User: How does a nanobody grip a surface that offers so many alanines and glycines, with so little side chain to hold? The target is a DUF6036 domain-containing protein from Gammaproteobacteria.

Target sequence: MNRSQLEHIIRASAAILATDQFVIVGSQSILGTYPEATGTFAESVEADLYPMDTPGNAEILSATIGEESHFHSTFGVYADGVSEETSILPAGWRDRLVKVQNENTAGAIGWCLDPTDLAIAKHIAGREKDNLFTAAMAQHGMIDESAFIERLETVDLPPEHRERVLRRFTAQTAAAGPRTDPTDPAECTA

Starting nanobody: QVQLQESGGGLVQPGGSLRLSCAASGFTISGFTLRWYRQAPGEEREFVAFISVDGGTTNYADSVKGRFTISRDNGKNTLYLQMNSLKPEDTAVYFCVAINIFGPFSWGQGTQVTVSS

In silico complex, binder last:
């Protein structure tokens, strides 16, 4: 979905529930930091969210503006009301949330994941679609590599799972090339 | 086409009361959830109050609970905010907003409330 469609879902969620703040997880949380994201980042038509103050009410969003709802058939995008436990996230992730609030959200607030925290959650989930998404993030320089490694240490994972995550992250980072800054030329790596 | 116009703002002393009105034109409010927001200079818009389509559910920001009352009169096509026990920190421009889940949404233009000696 595009940024305007996410803003519409935030507004619609606020019309359904008595609260105006929503935590947005999953792929479309990228639109908080990258409002003009396209291609791979915009392929999903699902926004995963829950109300910040009343997370137990998330299922009402799925029932009202979810998949196969009238909202979905009319607007081509939908909400999935998720639980707080749906994403495995590193310590401090709440303090790094990116605010989406403007006239198009009707004053309601969507709190999107920081891109590095999003990448951690997707690497932990490790599905083929998640790996394609994180590979694209690495190629576009959307992941803070040192923060990824540091934050991943705060997540309680089985050692074999942690190793798979680190191995995939390292491979994707290497495939995207070395970190570039304004003073260093880009390098090609295989 | 949805249009909202706030009125009833002004200067009031601490502890005083005001009643804000938000009149709709070009649509009927009966199908809309309604909210009040406020914005102080240099600050972001802040949620104040919510009222459901049927008026059976209300919600308030913690900072205004017990002092402010939201209501709707569908017959007059108008939303209200009764503000009692006003404090200097209530000083802001107050906006109404109407939202339909599947349809349009609209903001009002705002009305200034100033609470000072």
């Amino acid at each position: 979905m595009n940024r305007s469609q996410l803003e519409h879902i935030i507004r619609a969620s606020a019309a359904i529930l008595a609260t105006d703040q929503f935590v947005i997880v999953g792929s479309q949380s990228i639109l908080g930091t990258y409002p003009e994201a396209t291609g791979t980042f915009a392929e999903s038509v699902e926004a995963d969210l829950y109300p910040m103050d009343t997370p137990g009410n998330a299922e009402i969003l799925s029932a009202t503006i979810g998949e196969e709802s009238h909202f979905h058939s009319t607007f081509g995008v939908y909400a999935d009301g998720v639980s707080e436990e749906t994403s495995i996230l590193p310590a401090g992730w709440r303090d790094r949330l990116v605010k989406v609030q403007n006239e198009n959200t009707a004053g309601a607030i969507g709190w999107c994941l920081d891109p590095t925290d999003l990448a951690i959650a997707k690497h932990i989930a490790g599905r083929e679609k998640d790996n394609l998404f994180t590979a694209a993030m690495a190629q576009h320089g959307m992941i803070d590599e040192s923060a990824f490694i540091e934050r991943l240490e705060t997540v309680d994972l089985p050692p074999e799972h942690r190793e798979r995550v680190l191995r995939r992250f390292t491979a994707q980072t290497a495939a995207a090339g070395p970190r570039t800054d304004p003073t260093d030329p880009a390098e090609c790596t295989a | 086409q949805v249009q909202l116009q706030e009125s009833g703002g002004g200067l009031v002393q601490p502890g005083g009361s005001l009643r804000l009105s938000c009149a709709a034109s070009g649509f009927t409010i009966s199908g809309f959830t309604l909210r009040w927001y406020r914005q102080a200079p240099g600050e972001e818009r802040e949620f104040v109050a919510f009222i459901s389509v049927d008026g059976g559910t209300t919600n308030y920001a913690d900072s205004v609970k017990g002092r402010f009352t939201i209501s709707r009169d569908n017959g007059k096509n108008t939303l209200y905010l009764q503000m009692n026990s006003l404090k200097p920190e209530d000083t802001a421009v107050y906006f109404c907003v109407a939202i339909n889940i599947f349809g349009p949404f609209s903001w009002g233009q705002g009305t200034q409330v100033t609470v000072s000696s």

Expert: Small side chains leave backbone accessible, so a binder can combine close packing with backbone hydrogen bonds. This site joins an alanine-rich helix to nearby loops, with charged and aromatic residues around them. All structures and outcomes here come from comparing computed models, not from measurement. Numbering is sequential along each chain, rather than by an antibody scheme, and each design is compared with the parent, the best one so far.

User: What does R35Y do? The binder's Arg35, in CDR1, hydrogen-bonds to the backbone of target Ala14, Leu17 and Thr19 and lies against Ala14 and Asp20.

Expert: It is predicted to weaken binding greatly, and no reliable complex emerges. Arginine can donate hydrogen bonds in several directions and complement Asp20's charge, which tyrosine probably cannot match.

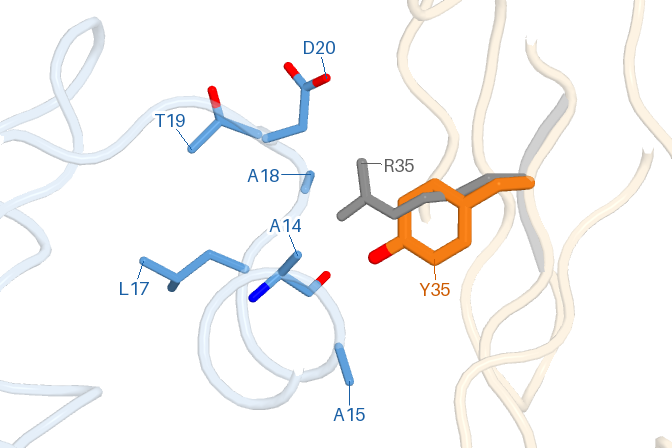
R35Y overlaid on the parent's pose near target Ala14, Leu17, Thr19 and Asp20, with the old side chain gray, the new one orange and target residues blue. These views use one predicted model apiece and draw its polar contacts as dashes; a bond that most other predictions lack is treated as absent in the text.

User: And T33K with V97M? Binder Thr33 in CDR1 touches target Ala15, and Val97 in CDR3 touches target Ala106.

Expert: This design ranks far lower, with no dependable pose. Both side chains grow longer and may crowd the alanines, though their effects cannot be separated.

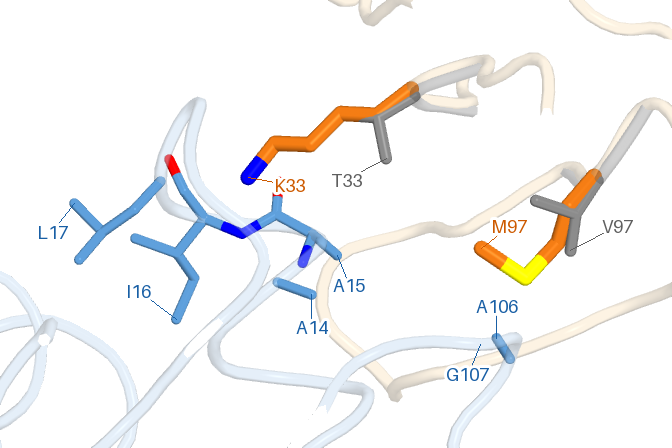
T33K and V97M overlaid on the parent's pose near target Ala15 and Ala106.

User: Suppose R35Y comes with I101V, shortening a CDR3 residue that rests on target Ala15 and Ile16?

Expert: The pair is expected to reduce affinity sharply, and its placement is uncertain. R35Y does that alone, so we learn little about valine.

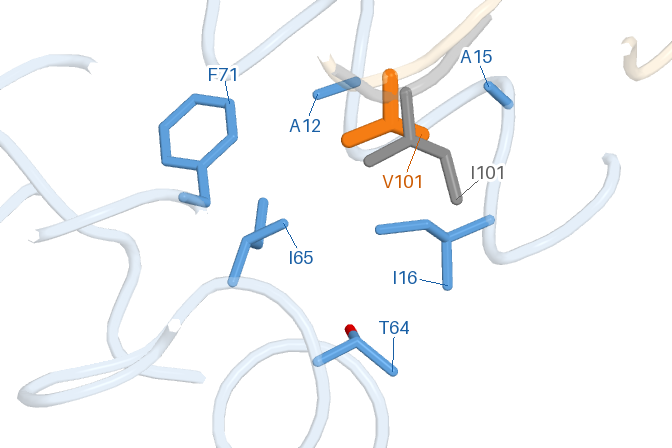
I101V near target Ala12, Ala15 and Ile16.

User: What about N59D? The binder's Asn59, in CDR2, hydrogen-bonds to the backbone of target Ala18.

Expert: It ranks lower. Asp59 still touches Ala18, but the hydrogen bond disappears, probably because a carboxylate lacks asparagine's donor group. Elsewhere, binder Phe102 reaches target Phe75, while binder Arg45 loses its backbone bond to target Gln101.

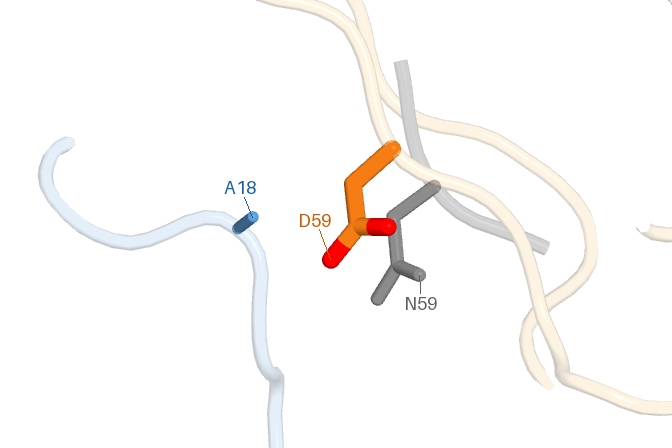
N59D beside target Ala18.

User: Does adding R35E to N59D change things? That makes the binder acidic where it meets both Ala18 and the Ala14 to Asp20 stretch.

Expert: Predicted binding weakens greatly, leaving no credible pose. The drop exceeds that of N59D alone, plausibly because Glu35 cannot donate to backbone carbonyls and would repel target Asp20.

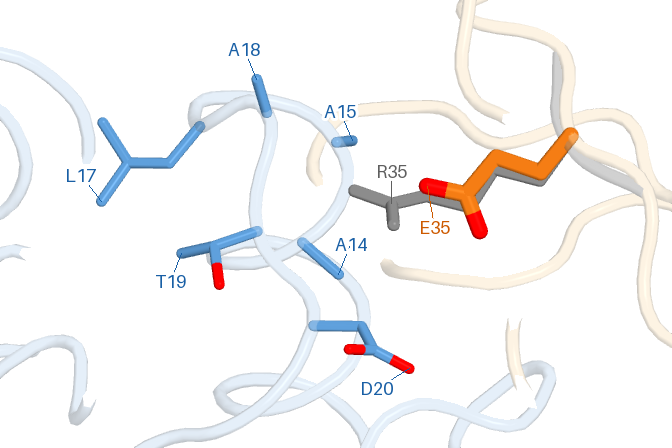
R35E overlaid on the parent's pose near target Ala14, Leu17, Thr19 and Asp20.

User: How does V97F fare, putting a ring where the binder's valine meets target Ala106?

Expert: Far lower in the ranking, with no settled position on the target. The space beside Ala106 is probably too tight for phenylalanine.

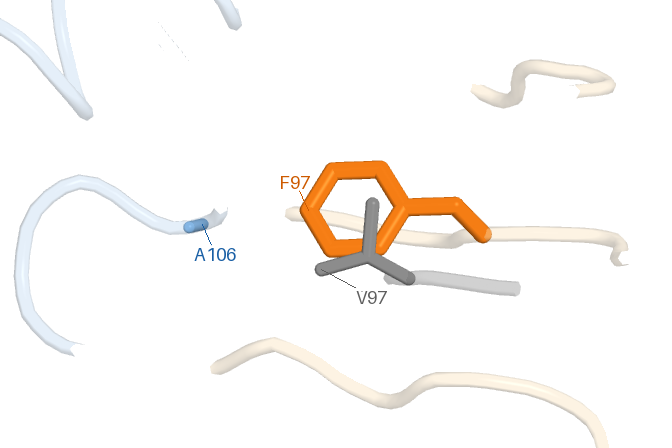
V97F beside target Ala106.

User: And F102Y? Binder Phe102, in CDR3, sits against target His70 and Phe71.

Expert: This swap is expected to enhance affinity, and it becomes the parent. Tyr102 keeps both partners and adds target Phe75, although binder Ile101 leaves Ala15. The ring seems to cover the aromatic patch more fully, but these contacts show no specific role for the hydroxyl.

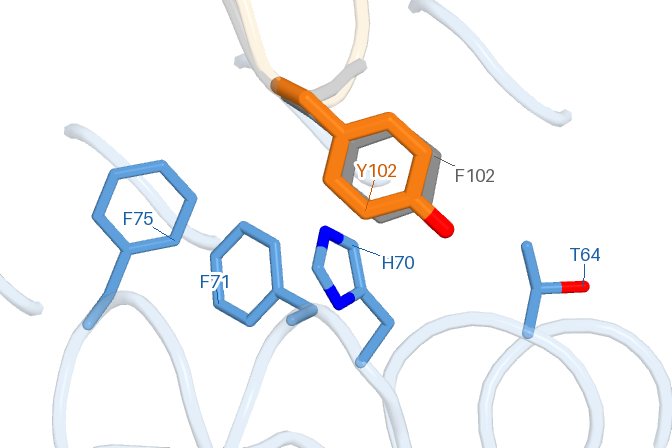
F102Y among target His70, Phe71 and Phe75.

User: What happens with F50P and G103T? In this parent, CDR2's Phe50 covers target Leu17 and Ala18, while CDR3's Gly103 has no lasting contact.

Expert: The design ranks much lower. Pro50 touches only Ala18, and Thr103 stays clear of the target. Binder Thr33 gains a hydrogen bond to target Ala15's backbone, and Ile101's backbone gains one to target His8. However, Arg35 loses its bond to Leu17, Val97 leaves Ala106, and binder Trp107 loses its bond to target Glu103's backbone. Those losses may outweigh the gains, but neither swap can be singled out.

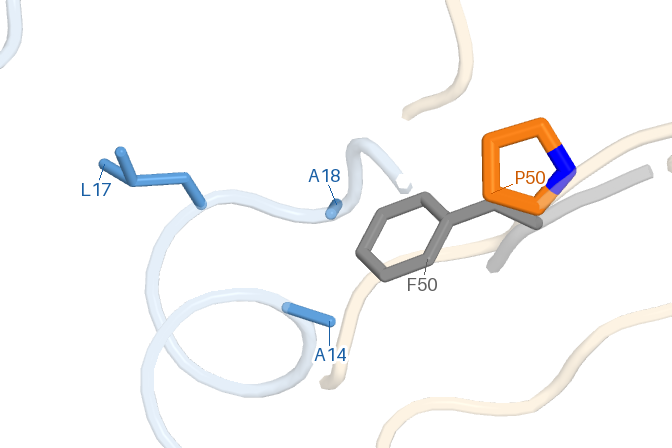
F50P near target Leu17 and Ala18.

User: What of I99M? The binder's Ile99, in CDR3, nestles against target Arg11, Ala15 and Ala106.

Expert: A large reduction in affinity is expected, with no trustworthy pose. Methionine is also hydrophobic, so shape probably matters: a compact, branched side chain may fit better between helix and loop.

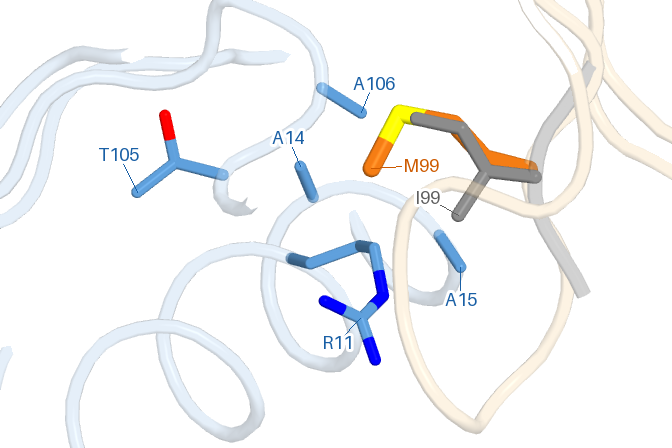
I99M overlaid on the parent's pose near target Arg11, Ala15 and Ala106.

User: And I99W with F105T? Besides Ile99's contacts, this involves CDR3's Phe105, which lies on target Arg11, Glu103 and Asn104.

Expert: It ranks far below the parent and cannot be placed reliably. Tryptophan may overfill one space while threonine underfills the other, and either could be responsible.

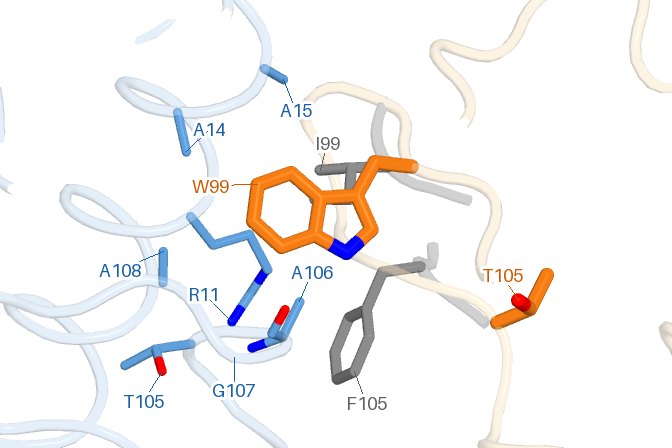
I99W and F105T near target Arg11, Ala15 and Ala106.

User: How about T33S with F50P, trimming the binder residues that touch target Ala15 and target Leu17 and Ala18, respectively?

Expert: Together they are predicted to strengthen binding, and both join Tyr102 in the new parent. Ser33 touches Ala15 and hydrogen-bonds to its backbone, while Pro50 keeps only Ala18. Binder Tyr37 gains bonds to the backbone of target Ala106 and Ala108, and Ile101's backbone bonds to His8. Arg35's bond to Leu17 and Ile99's contact with Arg11 are lost. Smaller residues may let the surfaces settle closer, though proline's earlier result with G103T suggests that its partners matter.

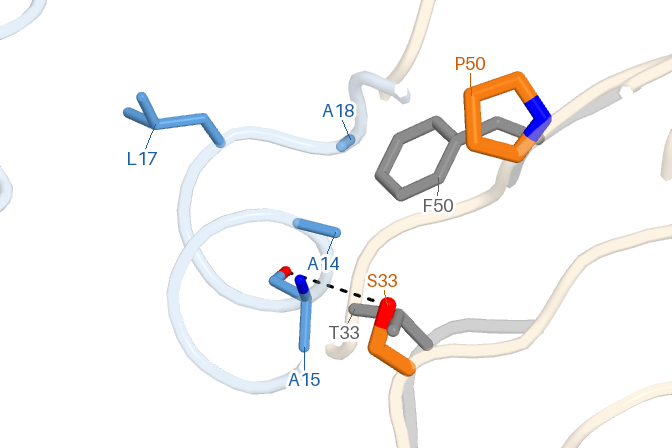
T33S and F50P near target Ala15, Leu17 and Ala18.

User: What do T57F and F105E do? Binder Thr57, in CDR2, makes no consistent contact, and Phe105 meets target Arg11, Glu103 and Asn104.

Expert: They are predicted to weaken binding severely, with no convincing complex. Glutamate might pair with Arg11, but it removes a ring and brings negative charge near Glu103. Phe57 could also contribute.

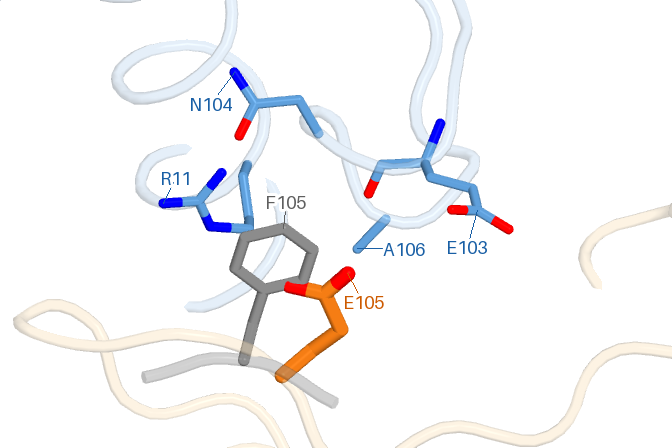
F105E near target Arg11, Glu103 and Asn104.

User: Does V97F behave differently in this parent, at the binder position facing target Ala106?

Expert: Again it ranks far lower, without a reliable pose. Seeing this in both backgrounds supports the idea that there is little room here.

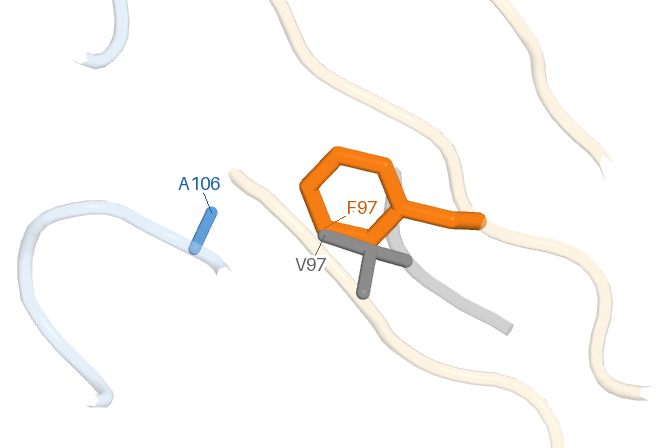
V97F next to target Ala106.

User: And I99M with F105W? Binder Ile99 now touches target Ala15 and Ala106, and Phe105 still covers Arg11, Glu103 and Asn104.

Expert: Expected affinity falls steeply, and the nanobody shifts. Met99 keeps only Ala15. Trp105 retains Arg11 but trades Glu103 and Asn104 for Ala14, Ala15 and Ala106. Binder Gly103 gains a backbone bond to Arg11, while Ser33 loses Ala15 and Arg35 no longer lies against Ala14. The larger ring may displace its neighbors, but I99M alone already ranked far lower in an earlier parent.

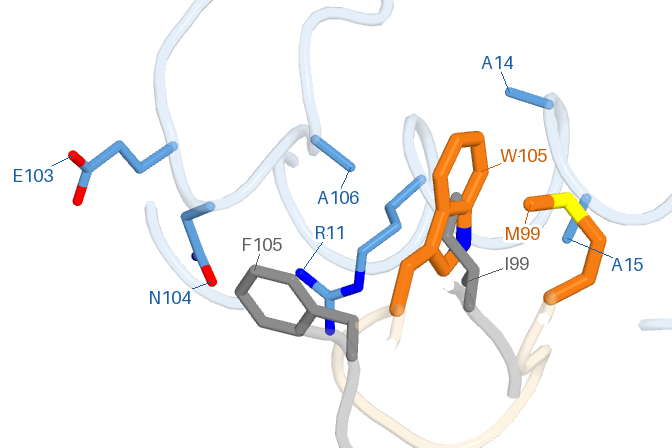
I99M and F105W near target Arg11, Ala14, Ala15 and Ala106.

User: What about N59W with F105Q, replacing the binder's hydrogen bond to target Ala18 and its ring against Arg11, Glu103 and Asn104?

Expert: This design ranks much lower, and its pose is unresolved. Tryptophan probably cannot reproduce asparagine's bonding geometry, and glutamine offers less packing surface than phenylalanine. Their separate costs are unknown.

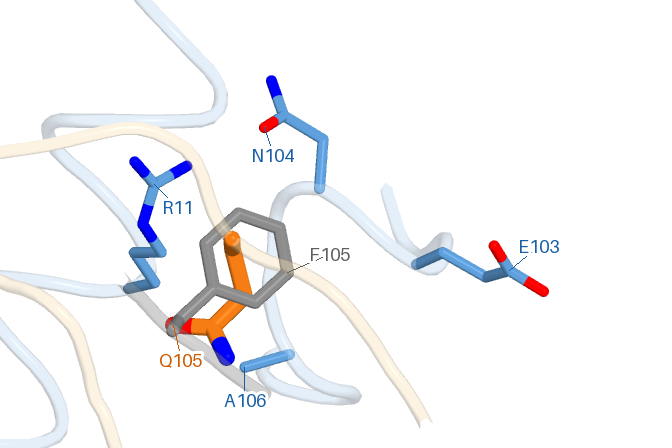
F105Q near target Arg11, Glu103 and Asn104.

User: And S33E with I99L? Binder Ser33 bonds to target Ala15's backbone, and Ile99 touches Ala15 and Ala106.

Expert: Much weaker binding is predicted, with no dependable pose. Glutamate would replace a small donor with a longer, charged acceptor, and leucine moves the side chain's branch point. Either might spoil the fit.

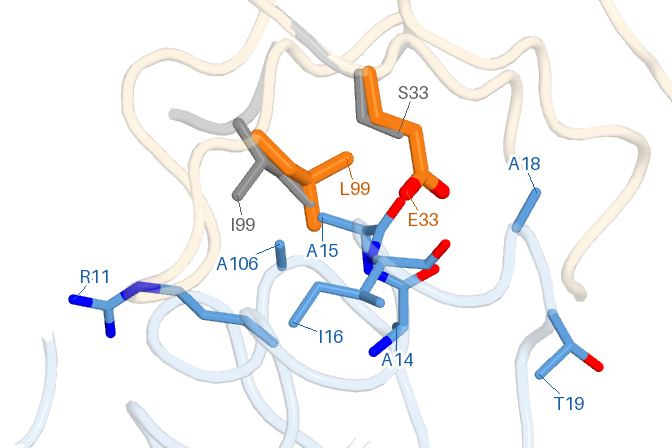
S33E and I99L overlaid on the parent's pose near target Ala15 and Ala106.

User: What comes of G103T with P104G? Neither of these CDR3 residues has a persistent contact with the target.

Expert: The design ranks higher, and both swaps are kept. Neither new residue holds the target, but binder Thr57 now touches Ala18, Ile99 regains Arg11, and Tyr102 hydrogen-bonds to target Phe71's backbone. Moving the glycine and removing the proline may let the loop bend more favorably. G103T ranked much lower alongside F50P in an earlier parent, so threonine alone cannot take the credit.

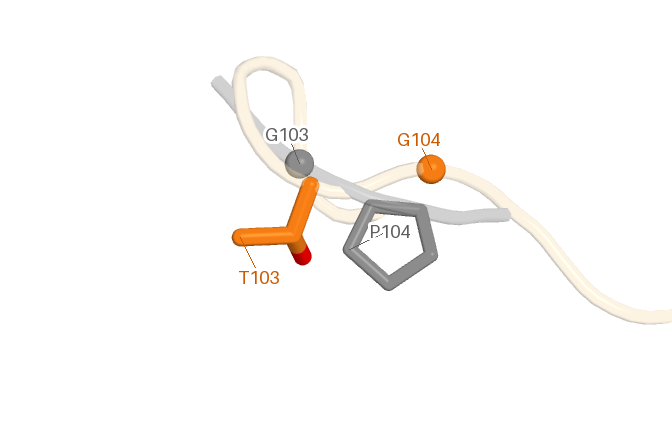
G103T and P104G, with no target residue close enough to be drawn.

User: Which design is best overall?

Expert: That last one, carrying T33S, F50P, F102Y, G103T and P104G. It ranks far higher than the start and has a confidently predicted interface, though whether it really binds is unknown.

Final sequence: QVQLQESGGGLVQPGGSLRLSCAASGFTISGFSLRWYRQAPGEEREFVAPISVDGGTTNYADSVKGRFTISRDNGKNTLYLQMNSLKPEDTAVYFCVAINIYTGFSWGQGTQVTVSS

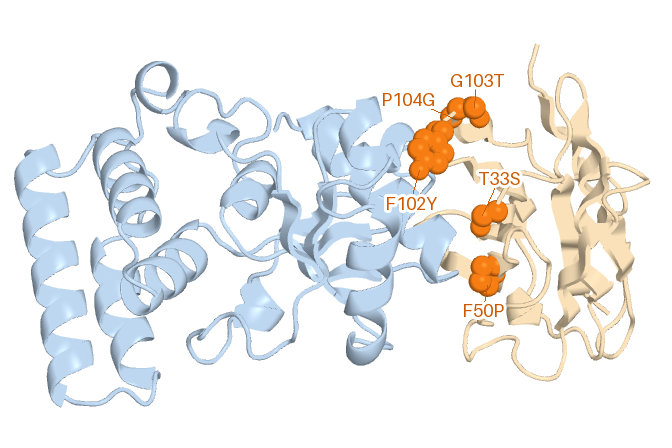
The final complex, with the target pale blue, the binder pale orange and side chains that differ from the start as orange spheres.

User: So what does this target want from a binder?

Expert: The predictions favor well-placed hydrogen-bond donors facing its exposed backbone. Binder Arg35 reaches Ala14 and Thr19 and forms a salt bridge with Asp20, Asn59 bonds to Ala18, and a small Ser33 bonds to Ala15, with Pro50 nearby on Ala18.

They also favor compact hydrophobic residues at binder positions 97 and 99, with Ile99 spanning target Arg11, Ala15 and Ala106. Rings suit the flanks: Tyr102 on target His70, Phe71 and Phe75, and Phe105 on Arg11, Glu103 and Asn104. The framework contributes through Tyr37 at target Asp20 and the Ala106 loop, Trp107 at Glu103, and Glu44 pairing with Lys99, although none of these was varied.

The clearest swaps to avoid are tyrosine at 35, aspartate at 59, phenylalanine at 97 and methionine at 99. Long, charged residues at 33 and replacements for Phe105 also look unfavorable, but appear only in pairs. Beyond those contacts, the predictions favor keeping Thr103 and Gly104 together, probably for the shape they give CDR3.